The target was an NAD(P)-binding domain-containing protein from Dothideomycetidae.

Target sequence, possibly a single domain of the protein: MKIVIAGATGKIGGAALQRLLALPAVTSVIALSRRKIDVEHPKLTVAIIEDFLHYEPGVLEQLSGSEACIWSLGTPTGGRDVHMDYTMAAVKALKSSLKNGQQFRFVYVSGALVETDQSKTLWFMGDMRRMRGEVENAVVELGKDSKQWTSFFARPSLVTEGESVMRFVSSSYIPVATLGAALVDLAVVGGEQSVLNNGELRERGKSALKAA

Starting binder sequence: MSKIDKELFEILKLLRKGAKELRKTGKSSVDVTFKLNGKTRTLTLTPENANDESILEAIIALGMFVFGSDFYA

Predicted starting complex, target first:
Amino acid sequence: MKIVIAGATGKIGGAALQRLLALPAVTSVIALSRRKIDVEHPKLTVAIIEDFLHYEPGVLEQLSGSEACIWSLGTPTGGRDVHMDYTMAAVKALKSSLKNGQQFRFVYVSGALVETDQSKTLWFMGDMRRMRGEVENAVVELGKDSKQWTSFFARPSLVTEGESVMRFVSSSYIPVATLGAALVDLAVVGGEQSVLNNGELRERGKSALKAA
Amino acid sequence: MSKIDKELFEILKLLRKGAKELRKTGKSSVDVTFKLNGKTRTLTLTPENANDESILEAIIALGMFVFGSDFYA
């Protein structure tokens, strides 16, 4: 499989990248990055992008024949430019690069507590939570007219290096290695459920790690 | 226990204490002030949000937005 990844310089994207490189089913990984990635592997091609709003013809050619994308770009505090504008440009570029009859999975790293209902009142961080939900809605809208396009929205809660004492209060944490495994499983295997909460991501990631 | 875990757990205890105070006193609101990553912050509890579900949502959000950025690109 040929897989595209963005945000591979972050710990979430890095964990996904390491797993993609290790899986025999994955034969090619195209990493979209503003800078070089401190990883060299025969499967890995780094496509340098200076502007995530504009995809040069050479980059679009490298995306051709891709079967999935893991989109892990942006931080929880990132603005509309990173979360909305970059994501919409990427979805359009990836859709334009699809070959006839090719199924494509877009795995978007969203977050817990996003709110897709733009009319809902929220007692804290409402503007940001609704903006992040608006991104998910926009991805659904752009993908709905293509029978080849499937979107998955990963909504992790607190990402951690390993086990967290927060497990005694809530199941609202996920180790970064477990999250990375879940994202790769969605990209490579897929599933019936388009939106995955933190618990579902943790269960999928644990199962994928055991199968290895 | 990580610094993140310690700070979030202390805030959780403070929010639960504030919710108990709200119920006991019958006030319309209770302000809970705490430090998070060296910065003083205040959340206002009301009868609508002084419940376990809302408090855990606030803890998750504080964890994600204050400590989660190191995991992203």

All structures and binding effects described here were predicted by computation, and none was measured experimentally.

The first mutant carried D5→E in the binder's first helix, and predicted binding was essentially unchanged. D5 had formed a hydrogen bond with target S164 and rested against V165. Glutamate, with the same charge and an extra methylene, kept the hydrogen bond and lay against target S164 and M166, apparently an even exchange. The starting sequence remained the working design.

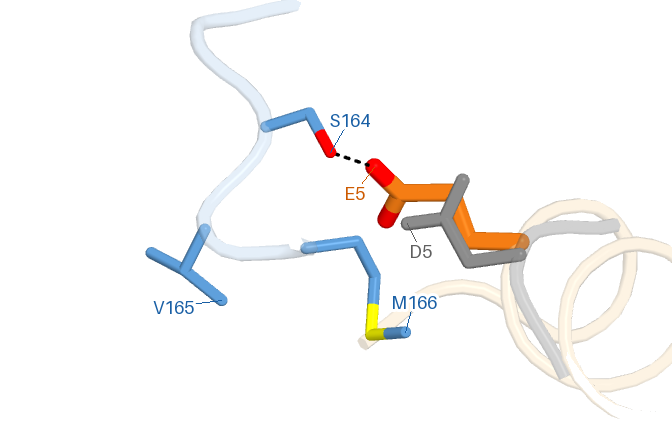
Binder substitution D5→E, with the old side chain in gray, the new one in orange and target S164, V165 and M166 in blue. Here and below, any dashes link polar atoms that lie close in one sampled model; the text follows the consensus of the predictions, so the two can differ.

S54→W and M64→Q were introduced together in the second helix, and the modelled interface deteriorated sharply. S54 had touched target W123, while M64 had lain against target G111, A112 and S157. The mutant could not be placed reliably on the target, so its contacts were unknown. A bulky indole may have crowded W123, or a polar amide may have suited the methionine site poorly, but the effects could not be separated. Both substitutions were discarded.

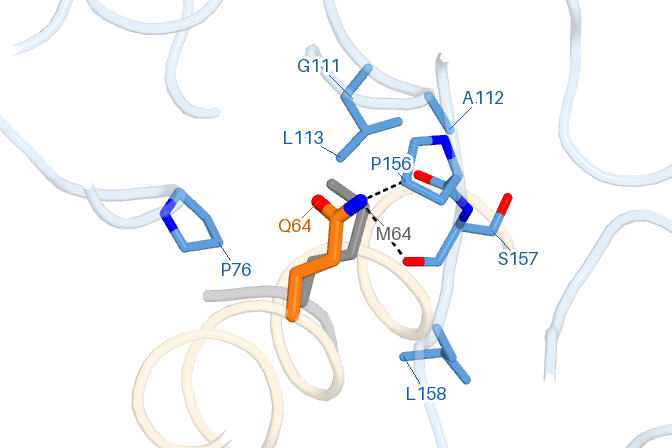
Binder substitution M64→Q, shown with target G111, A112, L113 and S157.

With L56→R, also in the second helix, predicted binding stayed about the same. The leucine had made a hydrophobic contact with target V169, whereas arginine found no consistent partner, and binder M1 and D5 lost contact with target V165. These contacts therefore seemed to contribute little in this background. The working design kept L56.

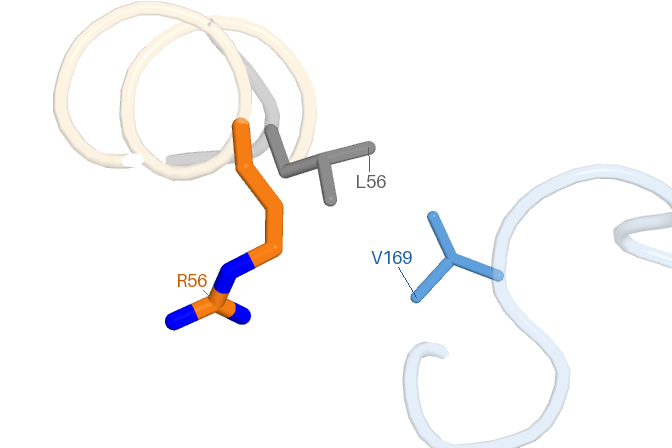
Binder substitution L56→R beside target V169.

A mutant combining N49→A, in the loop before the second helix, with S54→D was disfavored by the calculation. Both original residues had rested against target W123, and no dependable binding geometry emerged once they were replaced. Shortening residue 49 could have removed support for the indole, and a carboxylate at 54 could have been costly to shield from water, although neither explanation was tested alone. The pair was not retained.

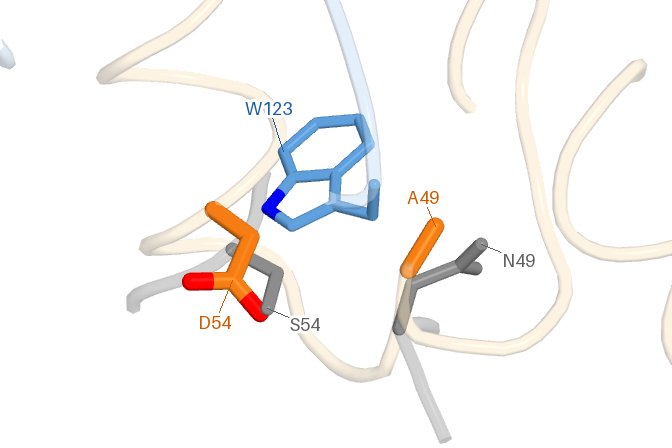
Binder substitutions N49→A and S54→D near target W123.

G63→Y in the second helix made no appreciable difference to predicted binding. Glycine had only grazed target L158, while tyrosine lay against that residue and formed a hydrogen bond to the backbone of target V159. Elsewhere, binder D5 lost its contact with target V165. There was evidently room for a large ring, but the added interactions brought no net benefit, and G63 stayed.

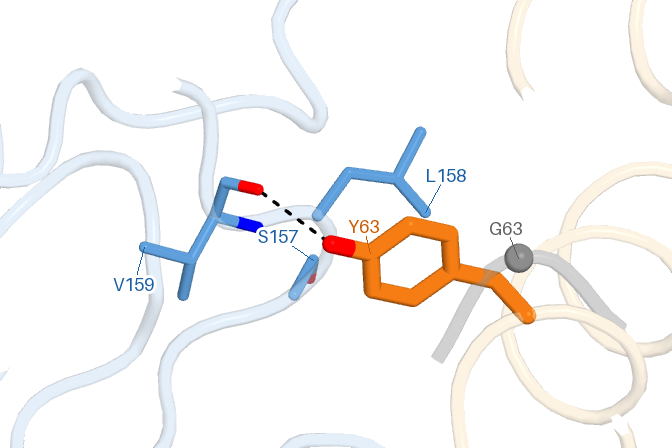
Binder substitution G63→Y with target S157, L158 and V159.

The next mutant paired L12→R in the first helix with Y72→Q in the C-terminal loop, and predicted binding was about level with that of the working design. L12 had been at the edge of contact with target V169, and arginine reached target F168. Glutamine preserved the tyrosine's contacts with target I12 and P76 but not those with G74 and T75. Binder F65 gained target R129, binder S54 lost target W123, and binder F71 lost both its backbone hydrogen bond to target K11 and its contact with V176. Gains and losses may have cancelled, and neither substitution was kept.

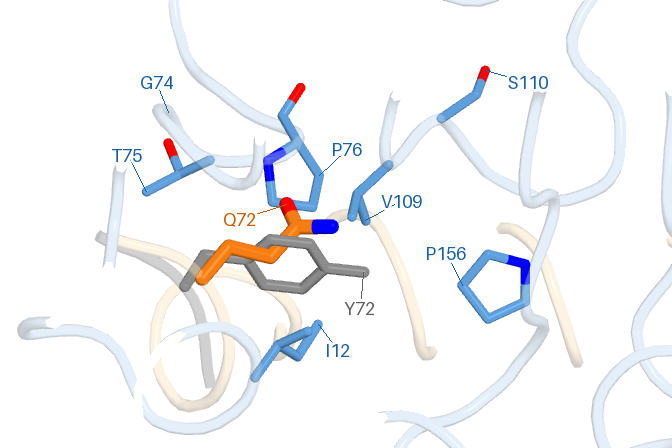
Binder substitution Y72→Q with target I12, G74, T75 and P76.

When D5→E was combined with S54→N, the modelled interface improved. E5 maintained the hydrogen bond to target S164 and touched M166 in place of V165. N54 rested against target W123 as serine had, and binder L12 gained a contact with target F168. Because D5→E alone had been neutral, the benefit probably arose from N54 or from the combination. A modest, uncharged amide may suit the surface of W123, consistent with the earlier mutants containing tryptophan or aspartate at 54. This double mutant became the working design.

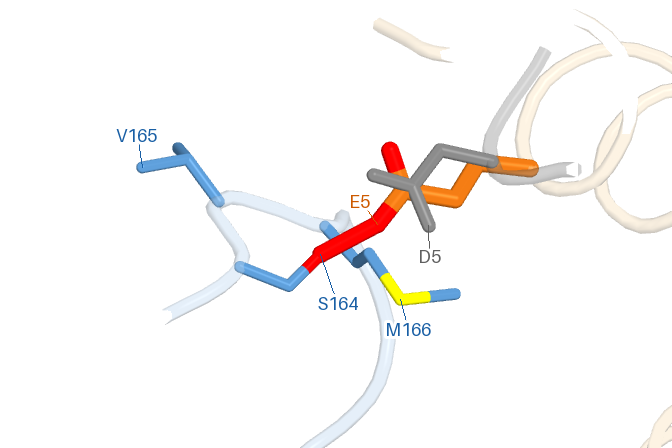
Binder substitution D5→E alongside target S164, V165 and M166.

F71→I, at the end of the second helix, reduced predicted binding. The phenylalanine had nestled among target K11, I12, V159, T160, E161 and V176, with its backbone hydrogen-bonded to the backbones of K11 and I12. Isoleucine held no stable contact. Binder T44 also lost a backbone hydrogen bond to target W123, and binder L45 and S69 lost contact with target W123 and T75, respectively. The shorter, β-branched side chain probably could not replace the ring as an anchor, and F71 was retained.

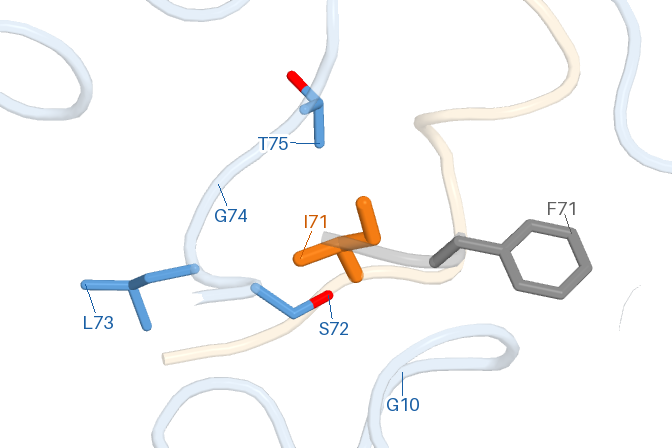
Binder substitution F71→I, with the old binder superimposed on the new pose, near target G10, S72, L73, G74 and T75.

The mutant bearing F65→H and G68→Y, both in the second helix, was expected to be a weaker binder. F65 had covered a largely nonpolar patch formed by target P76, T77, M125 and M128, of which histidine reached only T77 and M125. Tyrosine at 68, like glycine, merely brushed target P76. Poorer coverage by the smaller, more polar imidazole was a plausible cause, although a cost from the tyrosine could not be excluded. Neither substitution was carried forward.

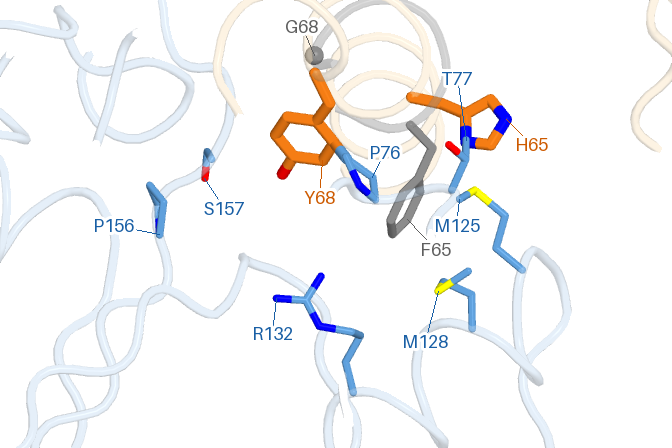
Binder substitutions F65→H and G68→Y with target P76, T77, M125 and M128.

A61→Y, midway along the second helix, was favored by the calculation. Alanine had reached only target F124, whereas tyrosine also engaged L113, M125 and R129. Its ring probably filled space that a methyl group had left open among these aromatic and aliphatic side chains, outweighing the lost contact between binder I60 and target L113. Y61 joined E5 and N54 in the working design.

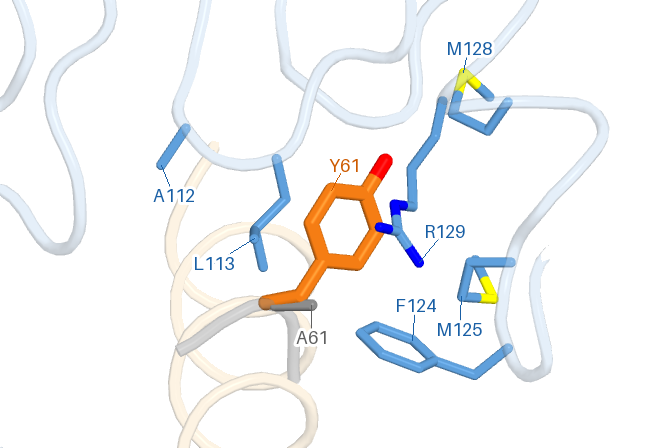
Binder substitution A61→Y with target L113, F124, M125 and R129.

After the loop substitution N49→L, predicted binding was weaker. Both asparagine and leucine lay against target W123, so the contacts did not explain the difference. Asparagine often stabilizes turns, and such a role would also fit the earlier mutant containing A49, but this remained conjecture. N49 was kept.

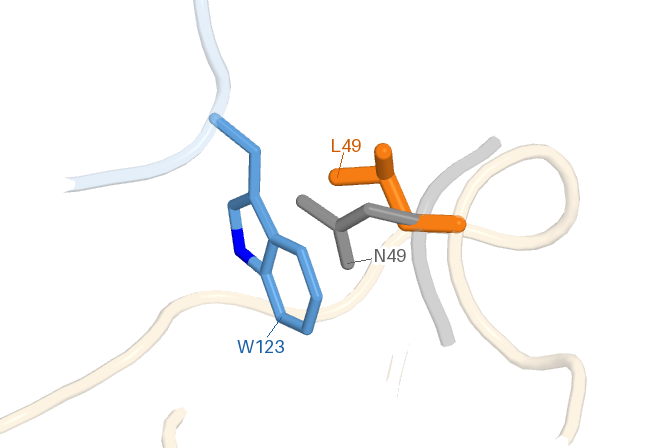
Binder substitution N49→L next to target W123.

S69→H and F71→E were made together near the end of the second helix, and the modelled interface deteriorated. Serine had lightly touched target T75, and histidine settled against T77. Glutamate at 71 kept only the contact with target I12, losing the backbone hydrogen bonds and the rest of the phenylalanine site, while binder D70 gained a contact with target K11. Replacing an enclosed ring with a charge was the likelier cause in view of F71→I, though it was not isolated here. The working design was left as it was.

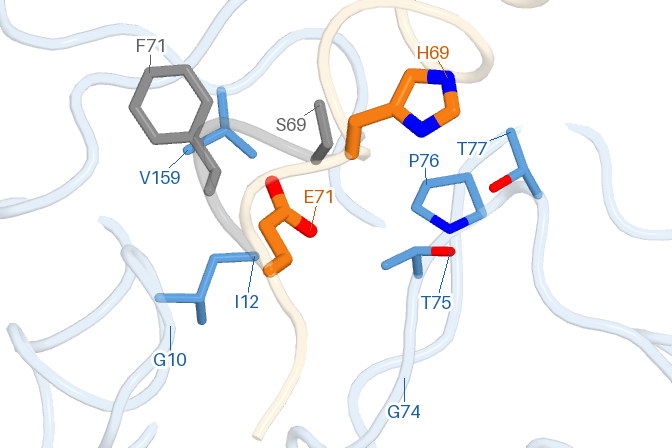
Binder substitutions F71→E and S69→H with target I12, T75, T77 and V159.

For F71→K on its own, predicted binding was reduced. Lysine only skimmed target T9, K11 and T75 and reproduced neither the ring's packing nor the backbone hydrogen bonds to K11 and I12. Binder E5 also lost contact with target M166. Neither a positive nor a negative side chain had occupied the site as phenylalanine did, suggesting a need for a broad nonpolar surface. The substitution was dropped.

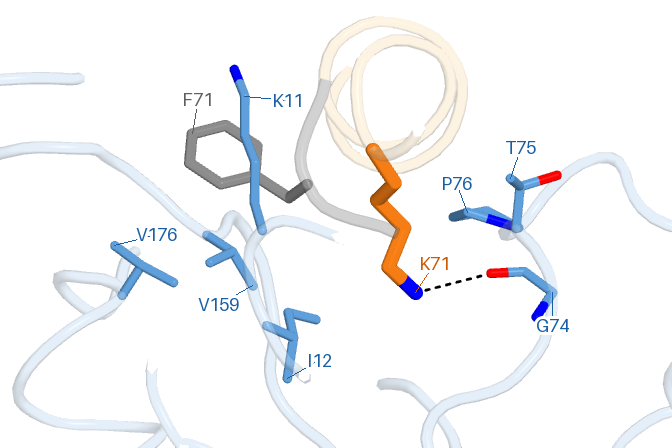
Binder substitution F71→K with target K11, I12, T75, V159 and V176.

L12→F in the first helix gave stronger predicted binding. In the working design at this stage, L12 had no persistent target contact. Phenylalanine lay against target F168, and binder L56 came into contact with the same ring, suggesting a hydrophobic cluster built from both helices. Arginine at 12 had also reached F168 without a net gain, but it was charged and had been accompanied by another substitution. F12 was adopted into the working design.

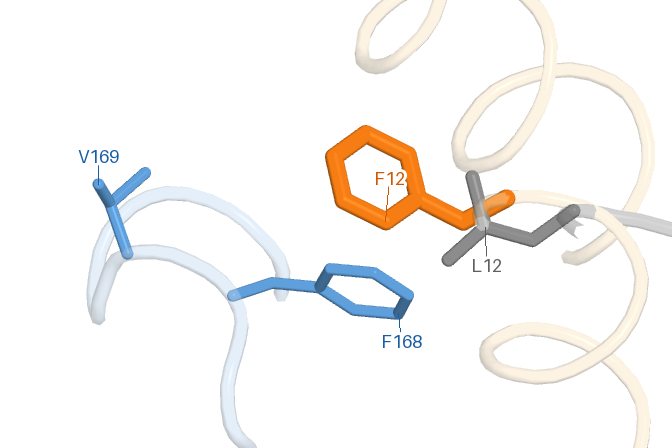
Binder substitution L12→F with target F168 and V169.

The Y61→G mutant was expected to bind more weakly. Without a side chain, residue 61 made only marginal contact with target L113, F124 and M125 and no longer reached R129. Binder E57 formed a salt bridge with target R129 and binder F65 also touched it, but these gains apparently did not compensate. The backbone hydrogen bond between binder A73 and target G74 was lost as well. Together with A61→Y, this pointed to the value of filling the site, although glycine may also have loosened the helix. Y61 remained in place.

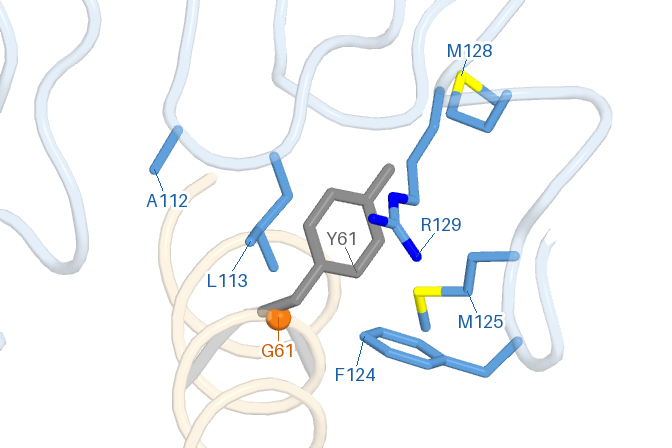
Binder substitution Y61→G with target L113, F124, M125 and R129.

In the C-terminal loop, Y72→M was disfavored by the calculation. Methionine maintained the contacts with target G74, T75 and P76 but lost the one with I12. Reaching target I12 may matter here, since glutamine had preserved that contact in a neutral mutant, albeit together with L12→R. The working design kept Y72.

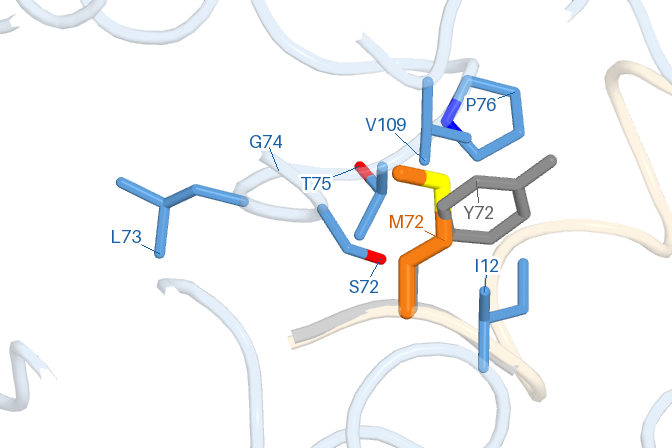
Binder substitution Y72→M with target I12, G74, T75 and P76.

Combining L56→F and F71→Y in the second helix weakened predicted binding. Residue 56 shifted from target F168 to M166, V169 and S172, and binder F9 also lost contact with F168. Y71 preserved the packing and backbone hydrogen bonds of phenylalanine and added hydrogen bonds to the backbone and side chain of target E161. Disruption of the cluster around F168, or the cost of burying a hydroxyl, may have outweighed these additions, but the substitutions were not tested separately. Both were set aside.

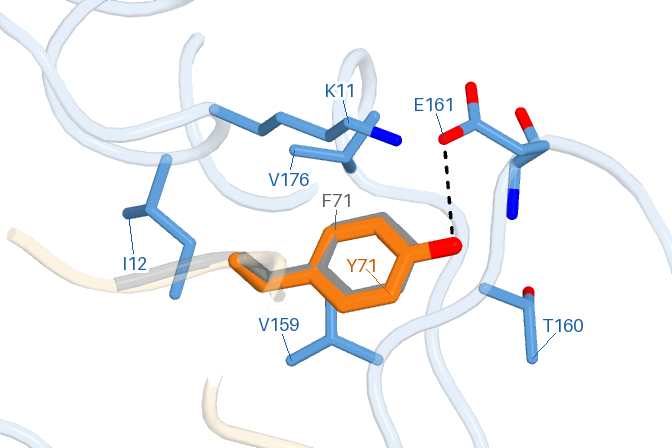
Binder substitution F71→Y with target K11, I12, V159, T160, E161 and V176.

The best design overall carried D5→E, L12→F, S54→N and A61→Y. Its predicted binding was much stronger than that of the starting design, and its interface was modelled with confidence.

Final binder sequence: MSKIEKELFEIFKLLRKGAKELRKTGKSSVDVTFKLNGKTRTLTLTPENANDENILEAIIYLGMFVFGSDFYA

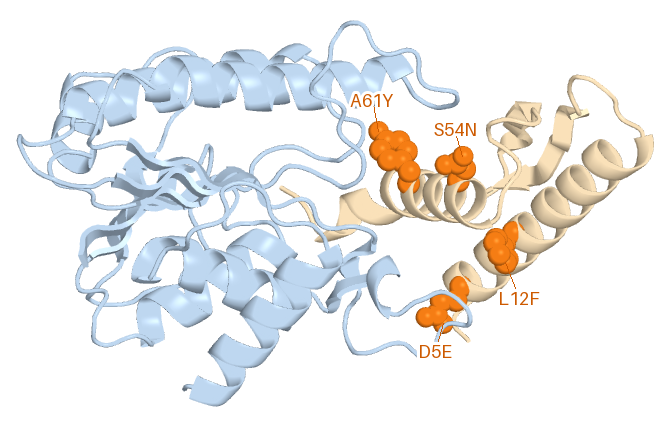
The whole final complex, with the target in pale blue, the binder in pale orange and the side chains that differ from the start as orange spheres.

Taken together, the predictions favored an interface carried by aromatic side chains on and just beyond the binder's second helix. Position 71 was best served by phenylalanine, seated between target K11 and I12 and the V159 to E161 segment, with its backbone bonded to K11 and I12. Tyrosine at 61 filled the site formed by target L113, F124, M125 and R129, and tyrosine at 72 spanned target I12 and the G74 to P76 loop. Phenylalanine at 12 added a contact from the first helix to target F168, alongside binder F9, L56 and I59. Near target W123, the calculation preferred asparagine to leucine at 49. Support for a small neutral amide at 54, methionine at 64 and phenylalanine at 65 was less direct because it came from double mutants, and position 5 accepted either acidic residue.

The predictions argued against charged or β-branched residues at binder position 71, very small residues at 61 and methionine at 72. Less certainly, they disfavored bulk or negative charge at 54, polar replacements at 64 and 65, and substitutions that drew side chains away from target F168. Extra hydrogen bonds were not sufficient to improve predicted binding, as the mutants with tyrosine at 63 or 71 showed. The most readily explained gains came from extending aromatic rings onto incompletely covered hydrophobic surfaces of the target while leaving the existing anchors intact.